Interviewer: What chemical problem does this site pose for a nanobody?

Designer: The target, a Pcc1-like subunit of the KEOPS complex from the TACK group, presents helices in which leucines and isoleucines lie beside charges of both signs. A binder has to cover the greasy surface while accommodating its polar neighbours. The structures and outcomes here are all model predictions, so experiments could tell a different story.

Interviewer: The target sequence is MIEIEIRLRGDKEFLNLITLSLKPDYKDILFERTDDTLLVKFSADEITKARAMFNTITRLVQSITDIYTLAKEENLFR

The starting nanobody, numbered sequentially rather than by an antibody scheme, is QVQLQESGGGLVQAGGSLRLSCAASGRLDSNWDVAWFRQTPGKEREFVAAILLSDRRPLYADSVKGRLTISRGNAKNTVSLQMNVLKPDDTAVYYCAAKNRADPGRGAYWGQGTQVTVSS

Backbone model:
């Protein structure tokens, strides 16, 4: 049994986007939330499965971070 | 370098539908993410929806969930935003943006925007 915990820190809007993107597709992922922290927890029987899930989650987090950053940038059109 | 052009905006009555399209001048492969934002005068830009092209995963802001559908268009290098049950609060300029995840040092590409106006 391999257990992985990913700790994400950010504001409410960012953490909501992460949660919304992951919940529909990953029934076995547990989420624990505070105002500024989201814990994403999962387990796998094998290291290969654990790595695959970790890579999938972190790729999604990268995309959401990029999108969220674009919403907050000051240099666009105003 | 990629250029983006939005289309499909216009005037529609509340409860109606519109389909926005974002066309890219170059290929958008699986390394790209495409997002829609909207802005009304005097307000900050708001995230609306995004599609992650690696697996076509859609993301939606809470304010539009259930009413909007983002998808890859039939034409190559297009992304569509189907907007249903439109409300006056959806009135804004809608911008598409694209960012290449494989080139993190380069910023996003933006379209010029398309106006959506929802009358009561």
């Amino acid at each position: 049994m391999i257990e992985i915990e990913i700790r994400l820190r950010g504001d409410k809007e960012f953490l909501n986007l992460i949660t919304l993107s992951l919940k529909p597709d990953y029934k076995d992922i547990l989420f624990e939330r505070t105002d500024d922290t989201l814990l994403v927890k999962f387990s796998a029987d094998e290291i290969t499965k654990a790595r695959a899930m970790f890579n999938t989650i972190t790729r999604l987090v990268q995309s959401i971070t990029d999108i969220y950053t674009l919403a907050k940038e000051e240099n666009l059109f105003r | 370098q990629v250029q983006l052009q939005e289309s499909g905006g216009g005037l529609v009555q509340a409860g109606g539908s519109l389909r926005l399209s974002c066309a890219a001048s170059g290929r958008l492969d699986s390394n790209w993410d495409v997002a829609w934002f909207r802005q009304t005068p005097g307000k900050e830009r708001e995230f609306v929806a995004a599609i992650l092209l690696s697996d076509r995963r859609p993301l939606y802001a809470d304010s539009v969930k259930g009413r909007l559908t983002i998808s890859r268009g039939n034409a190559k290098n297009t992304v569509s935003l189907q907007m249903n049950v439109l409300k006056p609060d959806d009135t804004a300029v809608y911008y598409c943006a694209a960012k290449n995840r494989a080139d993190p040092g380069r910023g996003a590409y933006w379209g010029q925007g398309t106006q959506v106006t929802v009358s009561s």

How do they meet?

Designer: The binder's framework residues Phe37, Arg45, Phe47 and Trp110 cover the target's Leu17, Ile67, Leu70, Ala71 and Leu76. From CDR1, Asp33 hydrogen-bonds to target Ser63. In CDR2, Arg57 forms a salt bridge with target Asp25, and Leu59 rests on target Ser21 and Ile64. CDR3 lies along the target's Arg59, Gln62, Asp66 and Leu70.

Interviewer: What does p.Ala50Ile do in the binder's CDR2?

Designer: It is predicted to diminish binding. Alanine sits against target Ile67, while the mutant has no reliable pose. Isoleucine may be too bulky for that space.

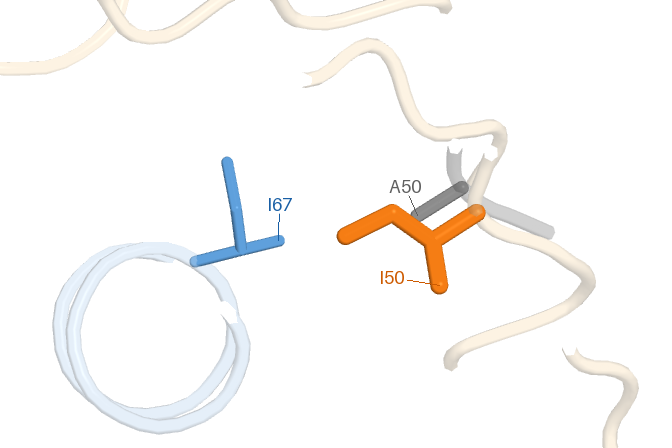
The p.Ala50Ile mutation by target Ile67, with the old side chain gray, the new one orange and the target blue. In every panel, a dashed line is a polar contact in that particular model; the text counts only contacts that most of the models share.

Interviewer: And p.Ser54Arg/p.Arg101Tyr, in CDR2 and CDR3?

Designer: Computed binding stays about level. Tyr101 removes a positive charge near target Arg59 but loses the packing there and a backbone hydrogen bond to target Gln62. Meanwhile Arg54 brings a new positive charge against that same arginine, so the effects may cancel.

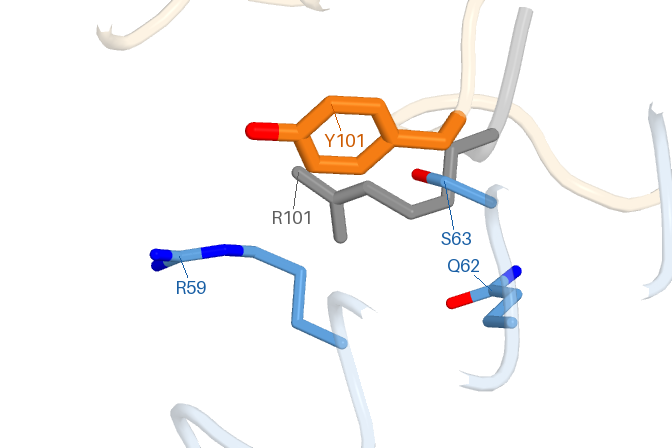
The p.Arg101Tyr mutation with target Arg59, Gln62 and Ser63.

Interviewer: What about p.Lys99Trp in CDR3?

Designer: That is predicted to boost binding. Lysine only leans on target Asp66, whereas tryptophan hydrogen-bonds to it and also covers target Ile67 and Leu70. A broad ring with an NH donor seems to suit this border between polar and greasy surface, although the binder's Asp33 and Ala50 lose some packing. This becomes the best design so far.

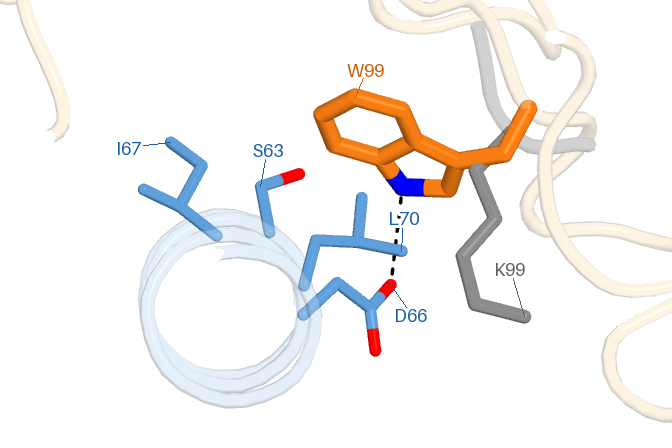
The p.Lys99Trp mutation with target Ser63, Asp66, Ile67 and Leu70.

Interviewer: Building on that, how does p.Asp55Arg fare in CDR2?

Designer: It is predicted to bind far worse, and no dependable pose emerges. The aspartate only grazes target Arg59, but reversing its charge could create repulsion there.

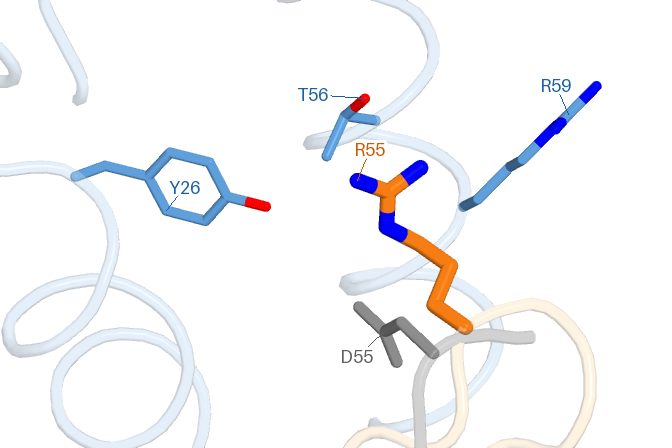
The p.Asp55Arg mutation with target Tyr26, Thr56 and Arg59.

Interviewer: And p.Leu59Thr, also in CDR2?

Designer: Computed binding goes down sharply. The binder's leucine lies against target Ser21, and with threonine the placement is uncertain. A shorter, more polar side chain probably fills that spot poorly.

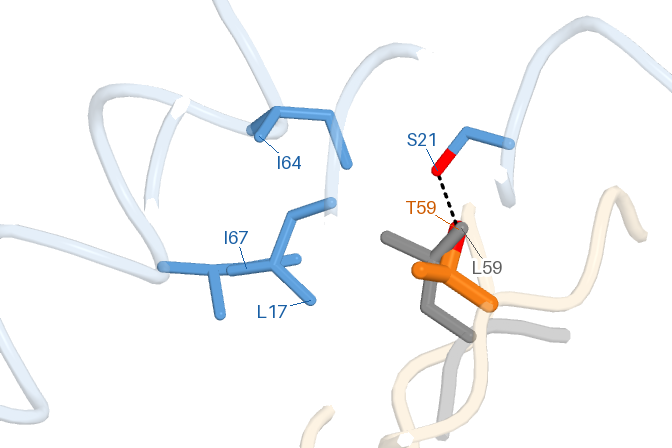
The p.Leu59Thr mutation with target Leu17, Ser21, Ile64 and Ile67.

Interviewer: What happens with p.Ala50Trp/p.Asp55Lys?

Designer: The pair is predicted to destabilize the complex greatly, leaving no trustworthy pose. The original residues just brush the target's Ile67 and Arg59, respectively. Crowding at the first and like charges at the second are both plausible, but they can't be separated.

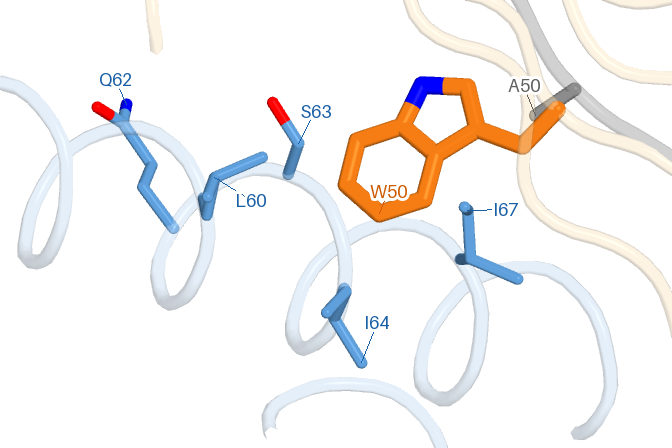
The p.Ala50Trp mutation laid onto the earlier pose, with target Leu60, Ser63, Ile64 and Ile67.

Interviewer: How about p.Leu52Val/p.Ser54Pro/p.Leu59Val/p.Ala108Val?

Designer: This mutant is predicted to bind much worse, and its pose is unresolved. It shortens the leucines resting on target Ser63 and Ser21, removes the serine that now hydrogen-bonds to target Arg59, and adds bulk at target Leu70. Any of these could contribute.

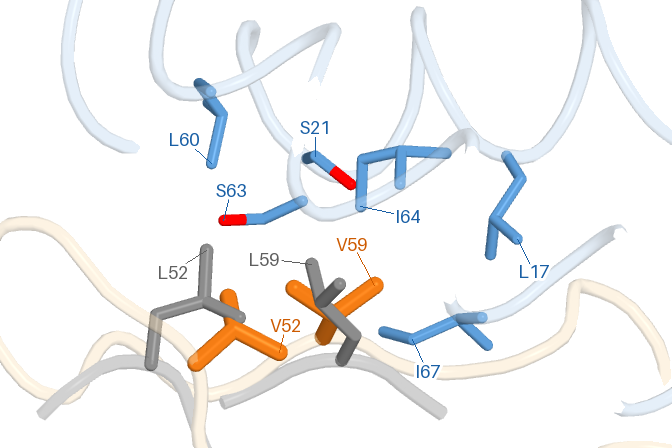
The p.Leu52Val/p.Leu59Val mutations with target Ser21, Leu60, Ser63 and Ile64.

Interviewer: What does p.Asp33Gly do in CDR1?

Designer: Computed binding goes down. Glycine makes no lasting contact, and the binder adopts a different pose. The aspartate's hydrogen bond to target Ser63 seems worth more than the cost of sitting near the like charge of target Asp66.

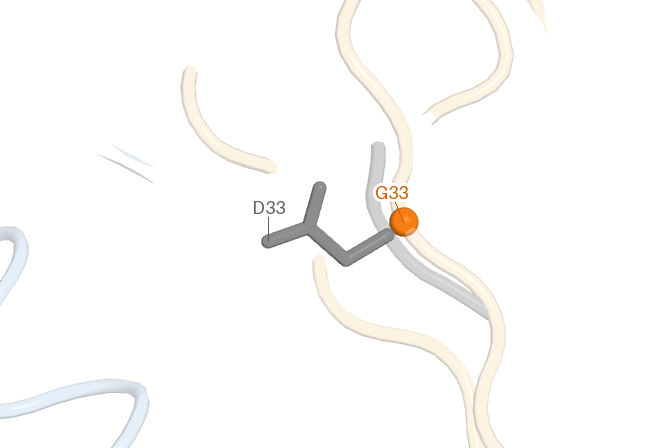
The p.Asp33Gly mutation, with the old binder laid onto the new pose and no target residue near enough to draw.

Interviewer: And p.Leu53Glu/p.Ser54Ile/p.Pro58Leu/p.Pro104Arg, across CDR2 and CDR3?

Designer: Together they are predicted to boost binding greatly. Binder positions 53 and 104 had no stable contacts. Now Glu53 forms a salt bridge with target Arg59, and Arg104 forms one with target Asp66 while lying against target Gln62. Ile54 trades serine's hydrogen bond for packing on the target's Thr56, Arg59 and Leu60, and Leu58 makes no steady contact. The binder's Arg57 and Leu59 also reach target Pro24 and Leu20, respectively. Matched charges and added nonpolar cover probably help, though no single mutation can take the credit. All four carry forward in the best design so far.

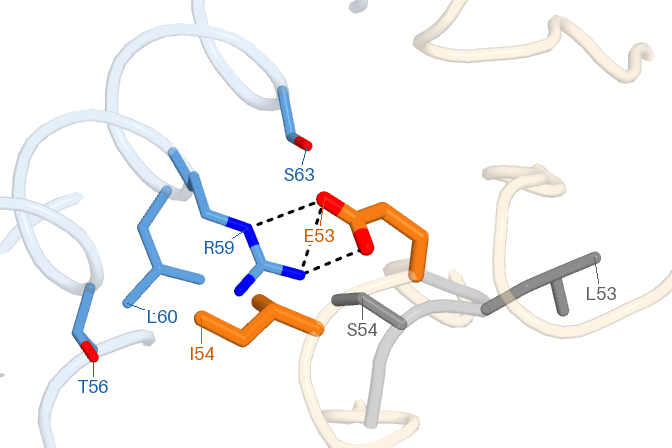
The p.Leu53Glu/p.Ser54Ile mutations with target Thr56, Arg59, Leu60 and Ser63.

Interviewer: From there, what does p.Leu59Tyr/p.Arg104Ile give?

Designer: A large drop in computed binding, with no credible pose. The leucine had nestled among the target's Leu17, Leu20, Ser21 and Ile64, where tyrosine may not fit, and isoleucine cannot replace the arginine's salt bridge to target Asp66.

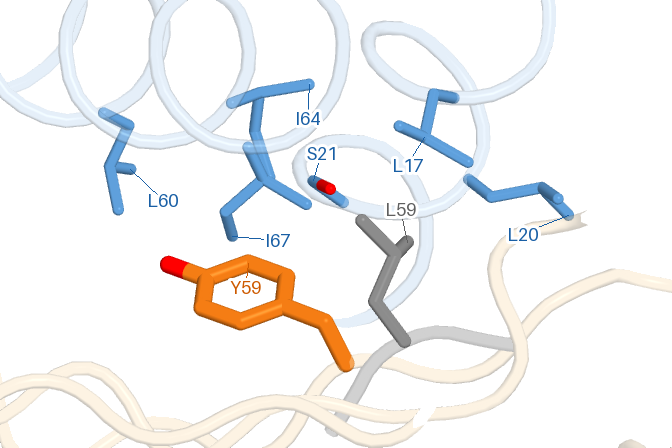
The p.Leu59Tyr mutation with target Leu17, Leu20, Ser21 and Ile64.

Interviewer: What about p.Ile54Arg/p.Arg101Thr?

Designer: That is predicted to diminish binding. Thr101 removes a like charge near target Arg59, but Arg54 hardly meets the surface that isoleucine covered. The salt bridge to target Arg59 also passes from the binder's Glu53 to its Asp55. The lost packing may outweigh any relief from repulsion.

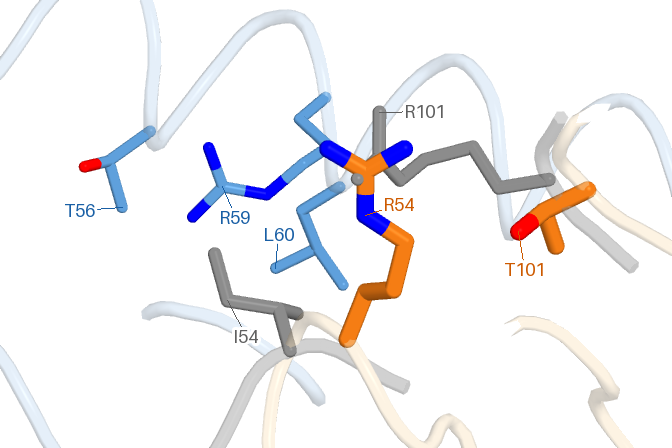
The p.Ile54Arg/p.Arg101Thr mutations with target Thr56, Arg59 and Leu60.

Interviewer: And p.Leu52Ile in CDR2?

Designer: It is predicted to destabilize the complex severely. Both isomers rest on target Ser63, so that contact doesn't explain it. The binder's Arg57 and Leu59 lose touch with target Pro24 and Leu20, which suggests that branching nearer the backbone disturbs the loop.

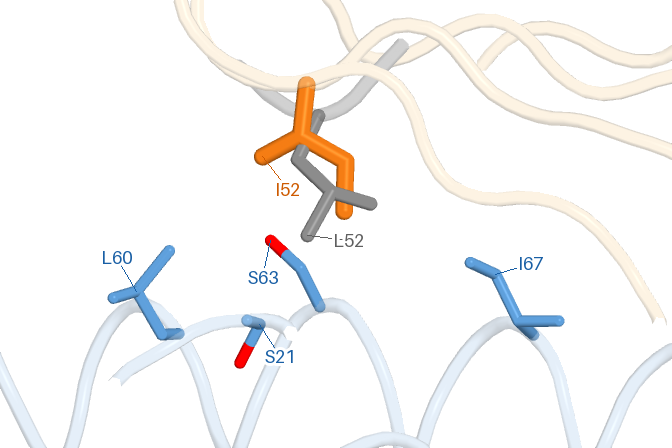
The p.Leu52Ile mutation with target Ser21, Leu60, Ser63 and Ile67.

Interviewer: How does p.Leu59Gln fare?

Designer: Computed binding falls steeply. Glutamine gains a hydrogen bond to target Ser21 and still meets target Ile64, but gives up the target's Leu17 and Leu20, and the pose shifts. A polar bond apparently cannot repay the loss of that hydrophobic contact.

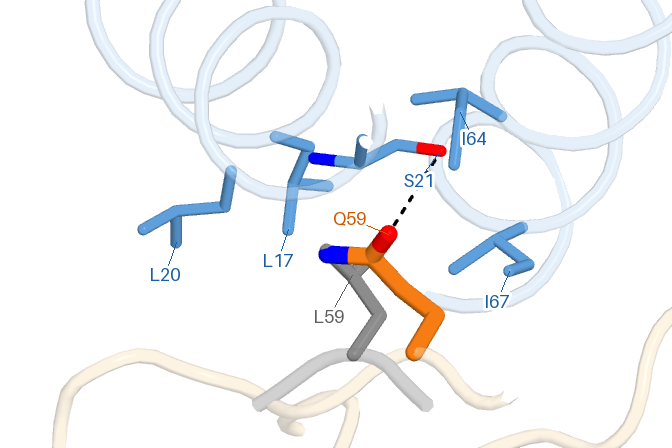
The p.Leu59Gln mutation with target Leu17, Leu20, Ser21 and Ile64.

Interviewer: What happens with p.Ala50Val/p.Arg101Thr?

Designer: This mutant is predicted to bind better. Valine packs against target Ile67, which alanine had been only skimming, and threonine removes the positive charge near target Arg59, lightly touching target Ser63 instead. The binder's Leu52 loses its packing on that serine. Valine may fill a gap that isoleucine overfilled in the starting design, but neither mutation appears alone, so the credit is shared. This is now the best design so far.

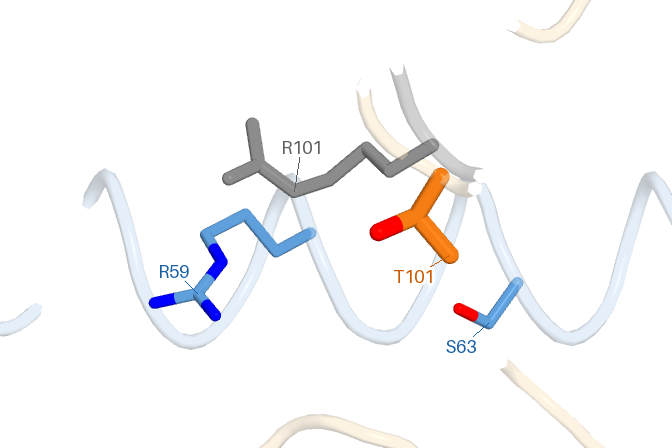
The p.Arg101Thr mutation with target Arg59 and Ser63.

Interviewer: And p.Asp33Ser/p.Arg57Phe on that background?

Designer: They are predicted to diminish binding greatly. Ser33 fails to keep the hydrogen bond to target Ser63. Arg57 had paired with target Asp25, hydrogen-bonded to the backbone of target Ser21 and lain on target Pro24 and Leu60, and phenylalanine keeps only the leucine contact. The pose shifts, plausibly because these polar anchors are gone.

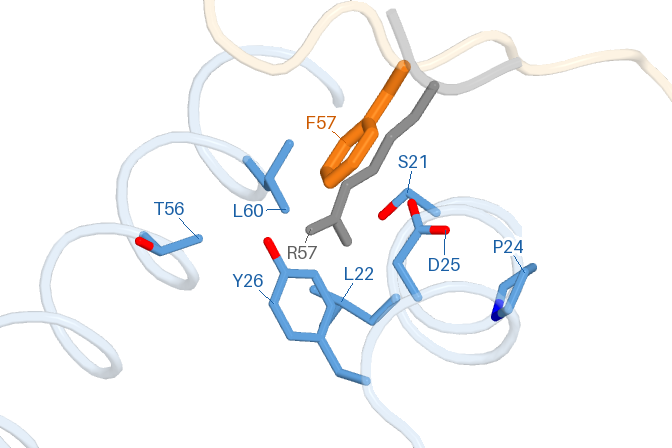
The p.Arg57Phe mutation with target Ser21, Pro24, Asp25 and Leu60.

Interviewer: What about p.Ala108Met in CDR3?

Designer: Computed binding goes down. Both side chains sit on target Leu70, so the contacts offer no clear reason, but the longer one finds no additional partner.

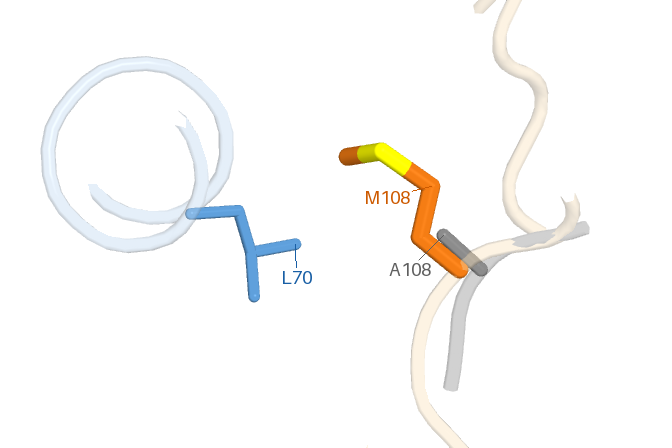
The p.Ala108Met mutation with target Leu70.

Interviewer: How does p.Val50Thr/p.Leu59Ala/p.Thr101Tyr/p.Ala108Pro do?

Designer: It is predicted to bind far worse. Thr50 and Pro108 keep their contacts with target Ile67 and Leu70, and Tyr101 gains packing on target Arg59 and a backbone hydrogen bond to target Gln62. But Ala59 scarcely reaches the target, the pose shifts, and the binder's Arg104 loses its packing. Removing the leucine is a likely contributor, given the other mutants at that position.

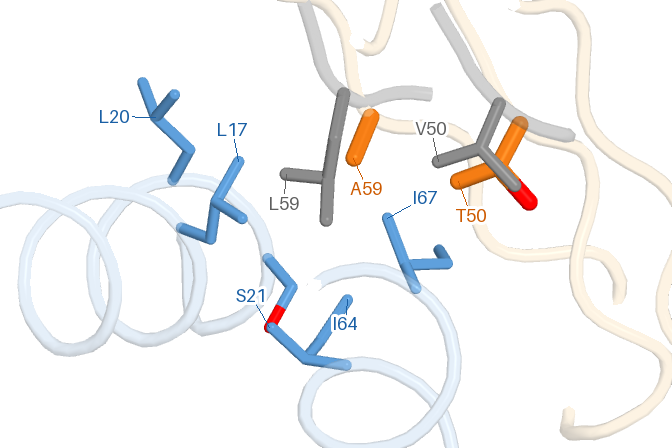
The p.Val50Thr/p.Leu59Ala mutations with target Leu20, Ser21, Ile64 and Ile67.

Interviewer: And p.Ile54Arg/p.Leu59Gly?

Designer: These are predicted to destabilize the complex markedly. Gly59 abandons the target's Leu20, Ser21 and Ile64. Arg54 loses the target's Thr56 and Leu60 and puts a like charge against target Arg59, whose salt bridge again moves from the binder's Glu53 to Asp55. Both hydrophobic losses probably matter.

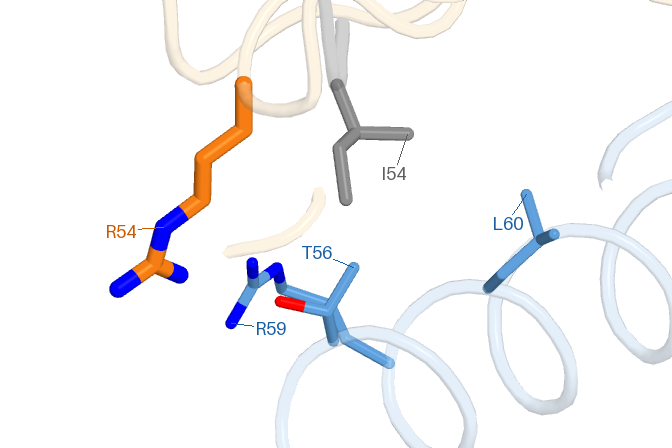
The p.Ile54Arg mutation with target Thr56, Arg59 and Leu60.

Interviewer: What does p.Gly107Trp do in CDR3?

Designer: Computed binding is essentially unchanged. Where glycine had no regular partner, tryptophan meets target Asn75, and the binder's Arg45 and Trp110 gain polar bonds to target Glu74. However, the salt bridge from the binder's Arg104 to target Asp66 disappears, perhaps offsetting the gains. The mutation is not kept.

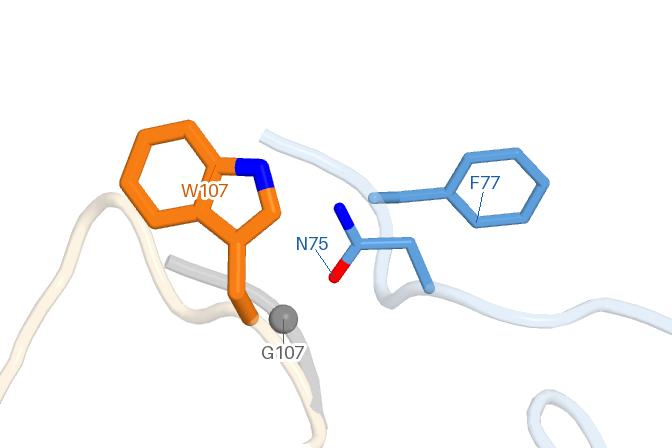
The p.Gly107Trp mutation with target Asn75 and Phe77.

Interviewer: Which design comes out best overall?

Designer: The one carrying p.Ala50Val/p.Leu53Glu/p.Ser54Ile/p.Pro58Leu/p.Lys99Trp/p.Arg101Thr/p.Pro104Arg. It is predicted to bind far better than the start, with a confidently modelled interface. Its sequence is QVQLQESGGGLVQAGGSLRLSCAASGRLDSNWDVAWFRQTPGKEREFVAVILEIDRRLLYADSVKGRLTISRGNAKNTVSLQMNVLKPDDTAVYYCAAWNTADRGRGAYWGQGTQVTVSS

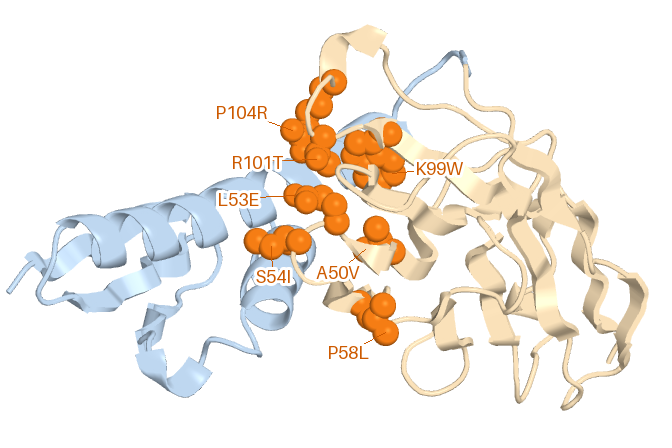
The whole final complex, with the target pale blue, the binder pale orange and the mutated side chains as orange spheres.

Interviewer: So what does this target want from a binder?

Designer: The predictions favor closely fitted nonpolar cover. The binder's Phe37, Phe47, Val50, Ala108 and Trp110 lie over the surface around target Ile67 and Leu70, joined by Trp99, which also hydrogen-bonds to target Asp66. Leu59 fills the patch at target Leu20, Ser21 and Ile64, and every mutant replacing it is predicted to bind far worse.

They also favor complementary polar groups around that cover: Arg57 for target Asp25, Asp33 for target Ser63, Glu53 for target Arg59 and Arg104 for target Asp66, with Ile54 covering target Thr56 and Leu60. The evidence for those at 53, 54, 57 and 104, and for Val50, comes only from combined mutations.

They generally disfavor positive charge near target Arg59, especially at binder position 55, along with side chains larger than valine at 50, methionine at 108 and isoleucine in place of Leu52.